Q: The target is a RidA family protein, with this sequence: MKRQPHHLAFFVGVLLVATGSTEAQDLKTEFLGSQQGFSHIAKTTAGGVTTILVSGQIGWADGAEAPAATLSEQAEIAFANVVKRLEQAGATAEDLVKTTVFIKDIDPDKVHQVGRAQAKVLQLDPPRAATWVGVTGLVYPSLLIEVEATAVLAAE

The starting design is a 77-residue minibinder: DDDDDYSVTVPVSYNGKEYRIKVTLDKNENIVAKEILNADDDDEDIEDVLDRFLDRVEENGVEVLFPGPGYYIDLDQ

How does it sit on the target?

A: All structures and binding outcomes here are computational predictions, not laboratory measurements. Binder strand residues Tyr6 and Val8 rest on Ala119 in a target helix, with Tyr6 also reaching Lys120. From the binder's loops, Phe66 lies across that helix at His112, Gly115, Arg116 and Ala119, while Glu29 and Glu63 form salt bridges with Arg116. Binder Arg20 pairs with Asp125 in a target loop, and Pro69 meets target strand residues Ala130 and Trp132. Throughout, residues numbered above 100 are the target's, and the rest are the binder's.

Q: What do p.Thr9Val and p.Leu37Ser do in the first trial?

A: Thr9, on the first strand, has no stable target contact, and loop residue Leu37 only grazes Asp125. Predicted affinity increases, and this design becomes the template, the best so far and the basis for further substitutions. Val9 now rests against Asp125, Ser37 hydrogen-bonds to it, and Arg20 gains contact with Pro126. A hydroxyl plausibly suits the carboxylate better than leucine does, though this trial cannot divide the credit.

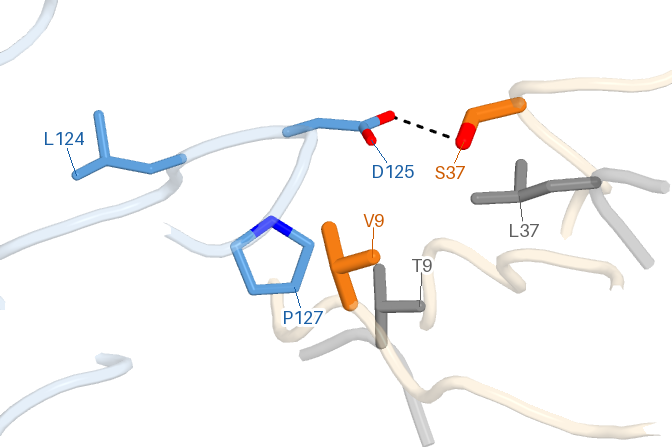
Substitutions p.Thr9Val and p.Leu37Ser, with old side chains gray, new ones orange, and target Leu124, Asp125 and Pro127 blue. These views use one predicted model apiece and draw its polar contacts as dashes; the discussion ignores those that don't recur across predictions.

Q: What about p.Phe66Lys?

A: In the template, Phe66 covers His112, Gly115 and Arg116. The variant is far inferior by the score and has no reliable placement on the target. Losing the ring and bringing a positive charge near Arg116 could both contribute.

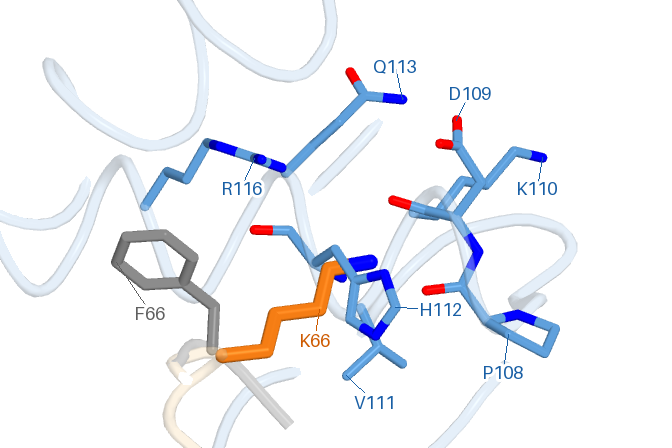
Substitution p.Phe66Lys, overlaid on the earlier design's pose, with target residues including Val111, His112 and Arg116.

Q: And p.Ser37Asn, p.Phe66Glu and p.Pro67Leu together?

A: Ser37 hydrogen-bonds to Asp125, Phe66 lies on the helix, and its loop neighbor Pro67 brushes Val111 and His112. Predicted affinity decreases sharply. The pose is too uncertain to show contacts, but loss of the ring is a suspect shared with the previous trial.

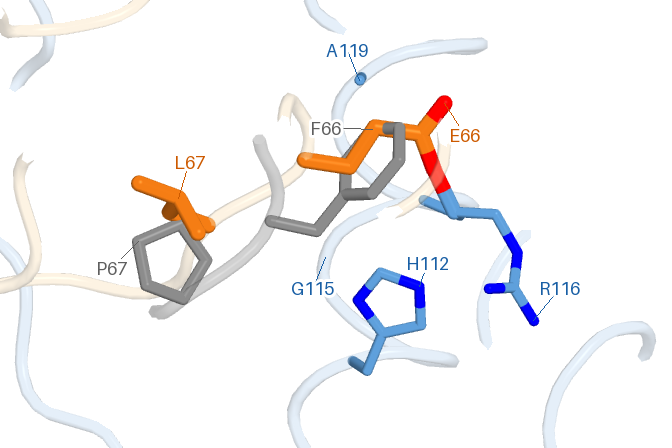
Substitutions p.Phe66Glu and p.Pro67Leu with target His112, Gly115, Arg116 and Ala119.

Q: What happens with p.Glu63Asp?

A: In the current template, Glu63 leans against His112. The variant is predicted to bind more tightly and becomes the template. Asp63 keeps that contact, adding a hydrogen bond to His112 and a salt bridge with Arg116. Since the charge is unchanged, the shorter side chain probably positions its polar end better between these helix residues.

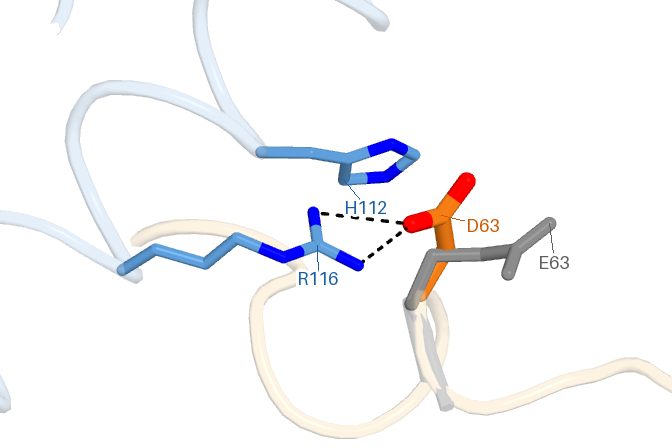
Substitution p.Glu63Asp with target His112 and Arg116.

Q: How do p.Asn15Lys, p.Asn28Asp and p.Ser37Thr fare?

A: Neither loop asparagine has a lasting target contact, while Ser37 bonds to Asp125. Predicted affinity is about the same, so the template stays. Lys15 and Asp28 remain uninvolved, and Thr37 keeps the hydrogen bond while also pressing against Asp125. Either small hydroxyl side chain seems to serve.

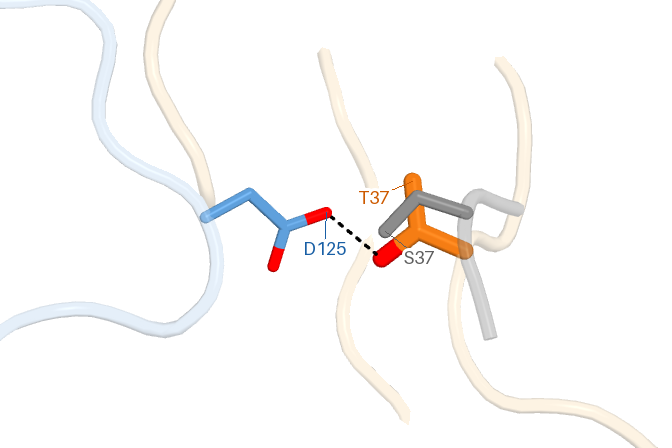
Substitution p.Ser37Thr beside target Asp125.

Q: What follows from p.Arg20Met, p.Asp63Arg and p.Phe66Tyr?

A: Arg20, on the second strand, pairs with Asp125 and touches Pro126. Asp63 engages His112 and Arg116, with Phe66 alongside. This variant badly underperforms in silico and yields no trustworthy pose. It removes the binder's side of two salt bridges and may set arginine against arginine, but no single substitution can be blamed.

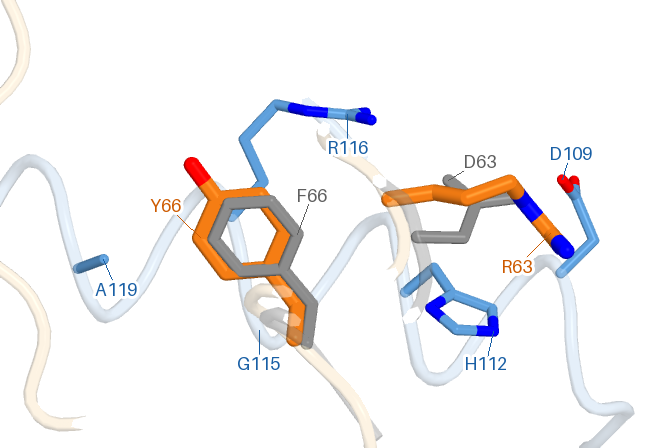
Substitutions p.Phe66Tyr and p.Asp63Arg with target Asp109, His112, Gly115, Arg116 and Ala119.

Q: What about p.Ser7Thr, p.Asn28Asp and p.Pro67Glu?

A: Ser7, on the first strand, skims Ala119 and Gln123, Asn28 has no stable contact, and Pro67 skims Val111 and His112. The variant is superior by the score, and all three enter the template. Glu67 lies against His112 and hydrogen-bonds to it, while Phe66 regains Ala119. Thr7 and Asp28 add no contacts, so Glu67, which supplies an acceptor that proline's side chain lacks, is the likeliest contributor, although it is not isolated here.

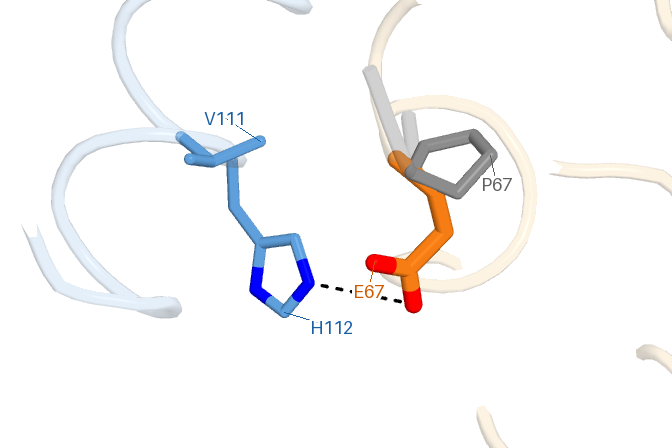
Substitution p.Pro67Glu with target Val111 and His112.

Q: What does p.Phe66Gln do?

A: Phe66 now spans His112, Gly115, Arg116 and Ala119. The variant is predicted to bind far more weakly. Gln66 retains only Gly115 and Arg116. Because glycine has no side chain, it leaves a shallow patch on the helix, which a broad nonpolar ring probably covers better than a flexible amide.

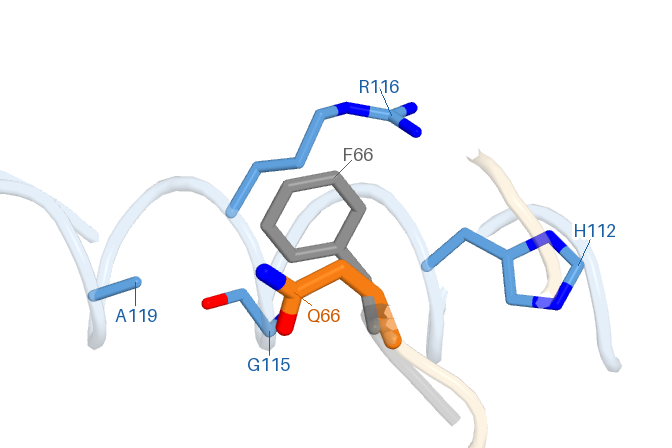
Substitution p.Phe66Gln with target His112, Gly115, Arg116 and Ala119.

Q: And p.Val32Leu?

A: Val32, on the third strand, makes no sustained target contact. The result is about level by the score, and the template is kept. Leu32 finds no partner either, and Phe66 loses its His112 contact without evident cost.

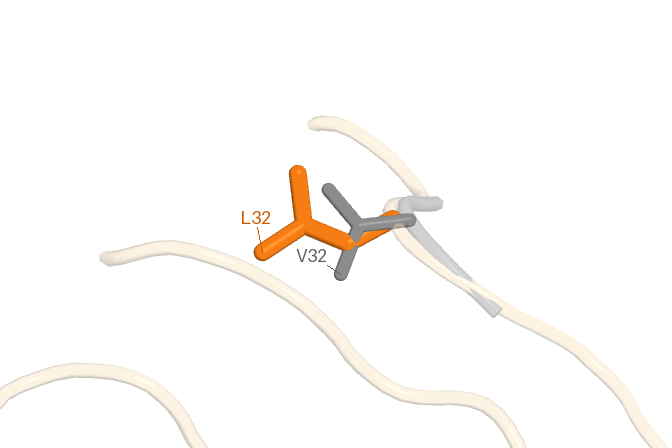
Substitution p.Val32Leu, with no target residue near enough to draw.

Q: How do p.Val62Ser, p.Phe66Tyr and p.Pro69Gly compare with the template?

A: Loop residue Val62 grazes Arg116, Phe66 covers the helix, and Pro69 rests on Ala130 and Trp132. Predicted affinity decreases greatly. Ser62 hydrogen-bonds to Arg116 and Tyr66 keeps the ring's contacts, but Gly69 scarcely reaches Trp132, and Glu67 no longer lies against His112. Losing proline's nonpolar surface and rigidity is a plausible cause, though the other substitutions may also cost something.

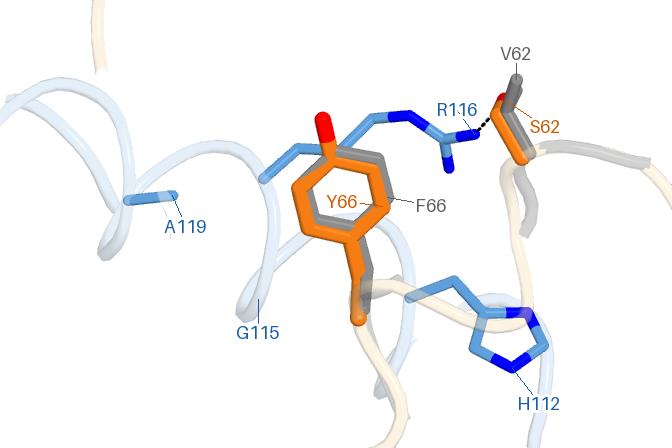
Substitutions p.Phe66Tyr and p.Val62Ser with target His112, Gly115, Arg116 and Ala119.

Q: What comes of p.Glu67Leu?

A: Glu67 contacts His112 and hydrogen-bonds to it. The variant is inferior by the score. Leu67 only brushes Val111 and His112, as proline did, and Phe66 slips off Ala119. This supports the inference that a polar partner for His112 helped when Glu67 was introduced.

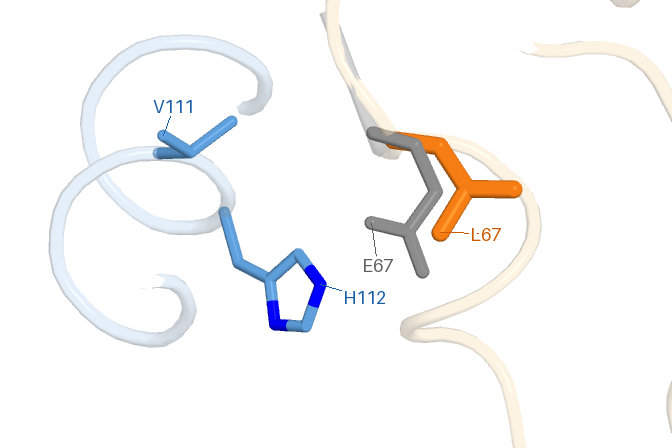
Substitution p.Glu67Leu with target Val111 and His112.

Q: What about p.Val9Thr, which restores the starting residue?

A: Val9 sits against Asp125 and Pro127. Predicted affinity is essentially unchanged, and the template keeps valine. The similarly shaped Thr9 holds both contacts, while Thr7 gains a backbone hydrogen bond to Gln123 and Phe66 loses His112. This hints that Ser37 mattered more in the first trial, although the surrounding design has since changed.

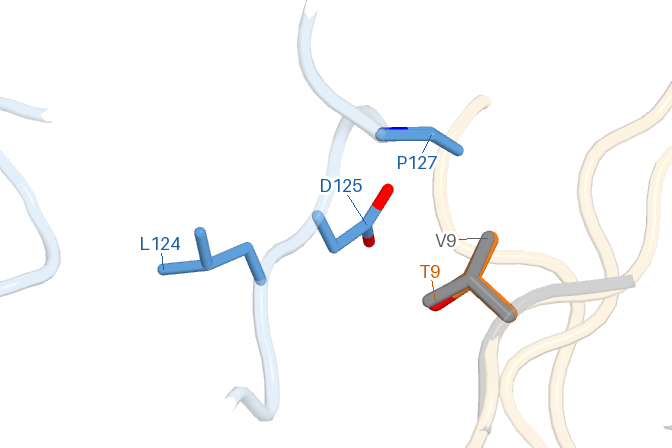
Substitution p.Val9Thr with target Leu124, Asp125 and Pro127.

Q: And p.Ser37Arg with p.Pro69Asp?

A: Ser37 bonds to Asp125, and Pro69 meets Ala130 and Trp132. The pair is predicted to bind much more weakly. Yet Arg37 forms a salt bridge with Asp125, and Asp69 touches Ala130, Thr131 and Trp132, so the contacts alone do not explain the drop. Placing a carboxylate on a largely nonpolar patch may be costly, as may arginine's bulk.

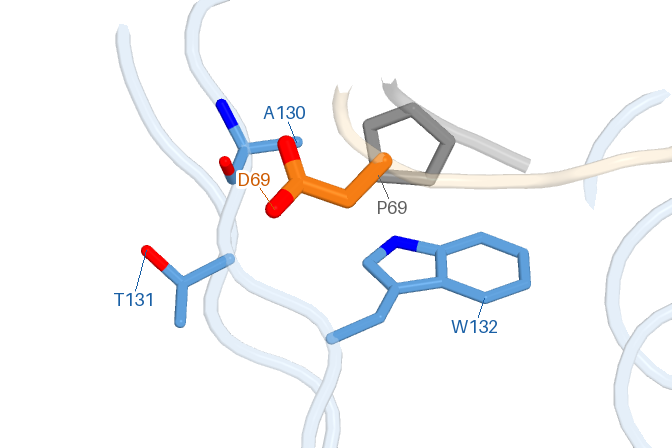
Substitution p.Pro69Asp with target Ala130, Thr131 and Trp132.

Q: What do p.Asp51Glu, p.Asp55Ala and p.Val62Pro do?

A: Both aspartates lie in the binder's helix without stable target contacts, and Val62 just reaches Arg116. The variant is comparable in silico and is not adopted. Glu51 and Ala55 engage nothing on the target, and Pro62 is as marginal as valine, which probably explains the indifference.

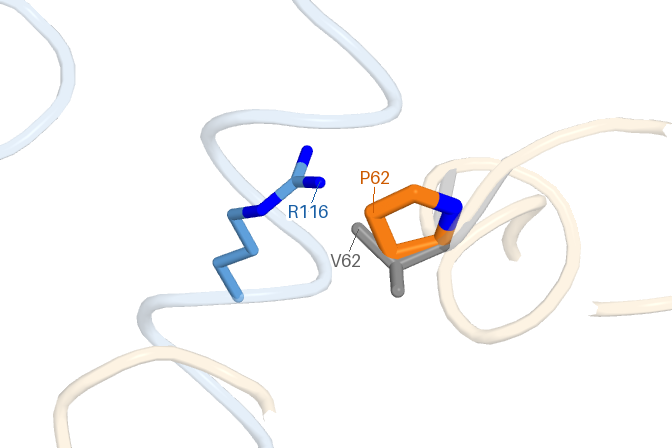
Substitution p.Val62Pro beside target Arg116.

Q: How about p.Val32Leu, p.Ile36Val and p.Val64Ile?

A: Val32 and Ile36 are on the third strand and Val64 is in a loop, all without a persistent target partner. Predicted affinity holds about steady, leaving the template in place. These conservative nonpolar exchanges create no contacts.

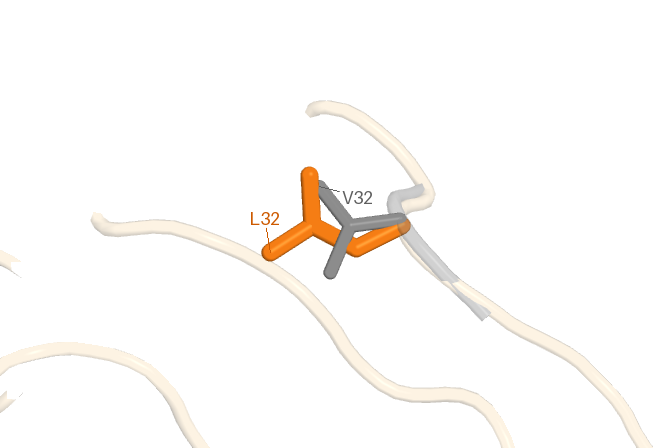
Substitution p.Val32Leu, with no target residue within drawing range.

Q: What happens with p.Asp63Asn?

A: Asp63 touches and hydrogen-bonds to His112 and forms a salt bridge with Arg116. The two designs are about equal by the score, so aspartate stays. Asn63 hydrogen-bonds to both target residues, although Phe66 and Glu67 no longer press against His112. Length and hydrogen bonding seem to matter more here than negative charge, consistent with aspartate's advantage over glutamate.

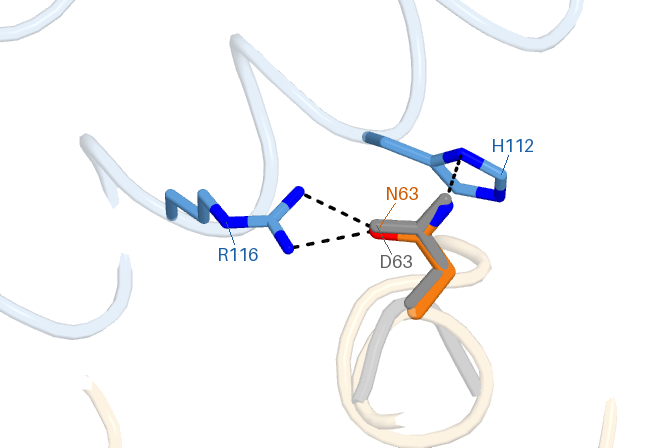
Substitution p.Asp63Asn with target His112 and Arg116.

Q: And p.Glu29Tyr?

A: Loop residue Glu29 lies along Arg116 and forms a salt bridge with it. The variant underperforms in silico by a wide margin. Tyr29 still touches Arg116, but the salt bridge is gone, suggesting that contact alone cannot replace charge pairing at this position.

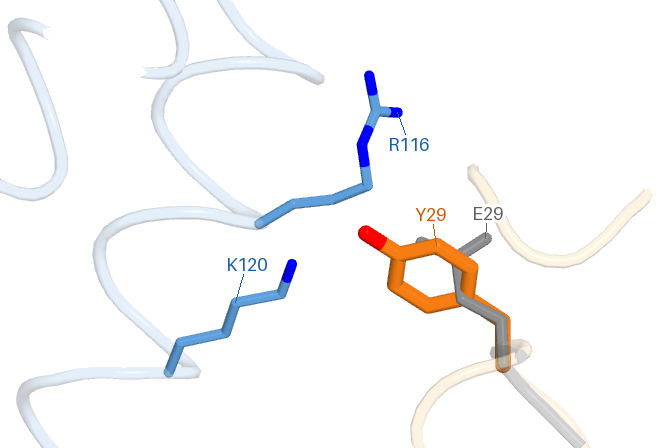
Substitution p.Glu29Tyr with target Arg116 and Lys120.

Q: What does p.Thr7Asn do?

A: Thr7 lightly touches Ala119 and Gln123. Predicted binding is much the same, and threonine is retained. Asn7 settles against Gln123 while Phe66 loses Ala119, so the changes may offset each other or simply matter little.

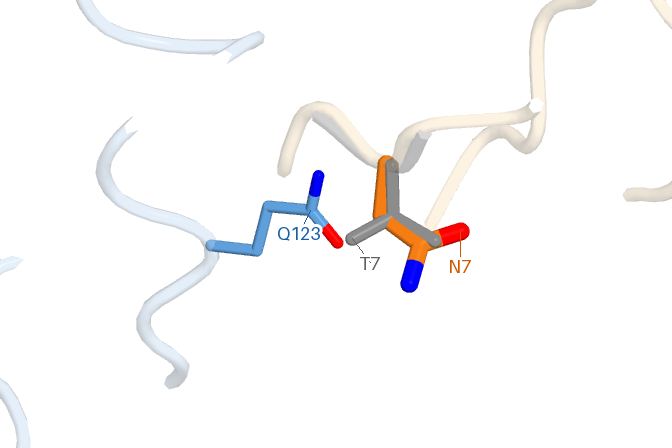
Substitution p.Thr7Asn beside target Gln123.

Q: What about p.Val62Asn with p.Phe66Gln?

A: Val62 grazes Arg116, and Phe66 covers His112, Gly115, Arg116 and Ala119. Predicted affinity decreases steeply. Asn62 has no lasting contact, and Gln66 keeps only Gly115. Since p.Phe66Gln alone causes a large decline, losing the ring probably accounts for much of this one.

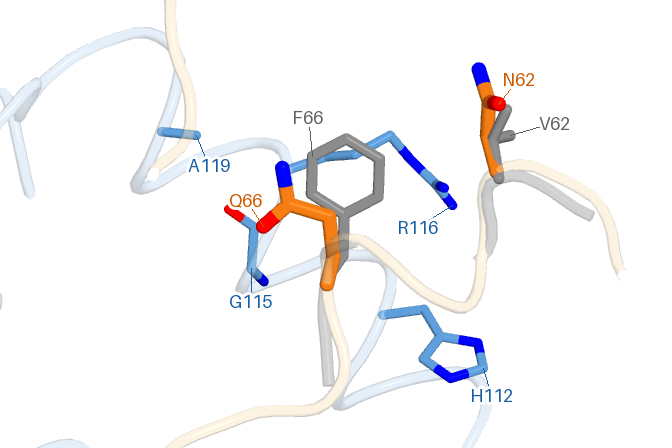
Substitutions p.Phe66Gln and p.Val62Asn with target His112, Gly115, Arg116 and Ala119.

Q: Which design is best overall?

A: It is the template from the seventh trial, carrying p.Ser7Thr, p.Thr9Val, p.Asn28Asp, p.Leu37Ser, p.Glu63Asp and p.Pro67Glu. It is far superior to the start by the score, and its interface is predicted with confidence. Its sequence is: DDDDDYTVVVPVSYNGKEYRIKVTLDKDENIVAKEISNADDDDEDIEDVLDRFLDRVEENGVDVLFEGPGYYIDLDQ

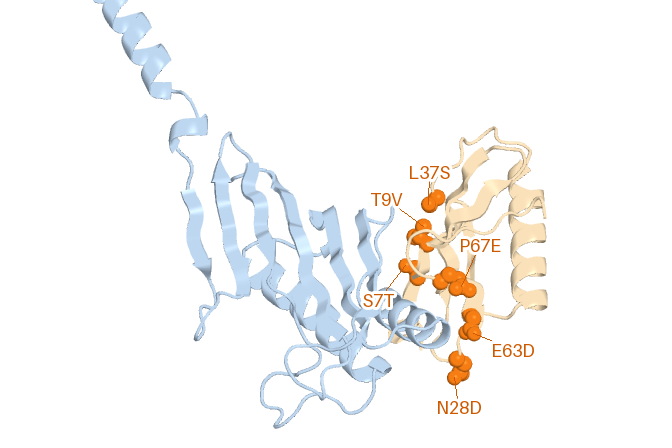
The whole final complex, with the target pale blue, the binder pale orange, and side chains that differ from the start as orange spheres.

Q: What does this target want from a binder?

A: The predictions favor phenylalanine at binder position 66, covering the target helix around Gly115, with polar partners nearby. These are glutamate at 29 for Arg116, a short aspartate or asparagine at 63 for His112 and Arg116, and glutamate at 67 for His112.

At target Asp125, they favor serine or threonine at 37, with valine or threonine at 9. Arg20, paired with Asp125, and Pro69, against Ala130 and Trp132, look worth keeping, although each is replaced only alongside other substitutions. Tyr6 and Val8 also sit on the target helix but are untested.

The predictions argue against lysine, glutamate or glutamine at 66 and against trading the glutamates for tyrosine at 29 or leucine at 67. Tyrosine at 66, arginine at 63, and glycine or aspartate at 69 deserve caution, though, like glutamate at 66, they appear only in combinations. The substitutions tried away from the interface offer no clear predicted gain.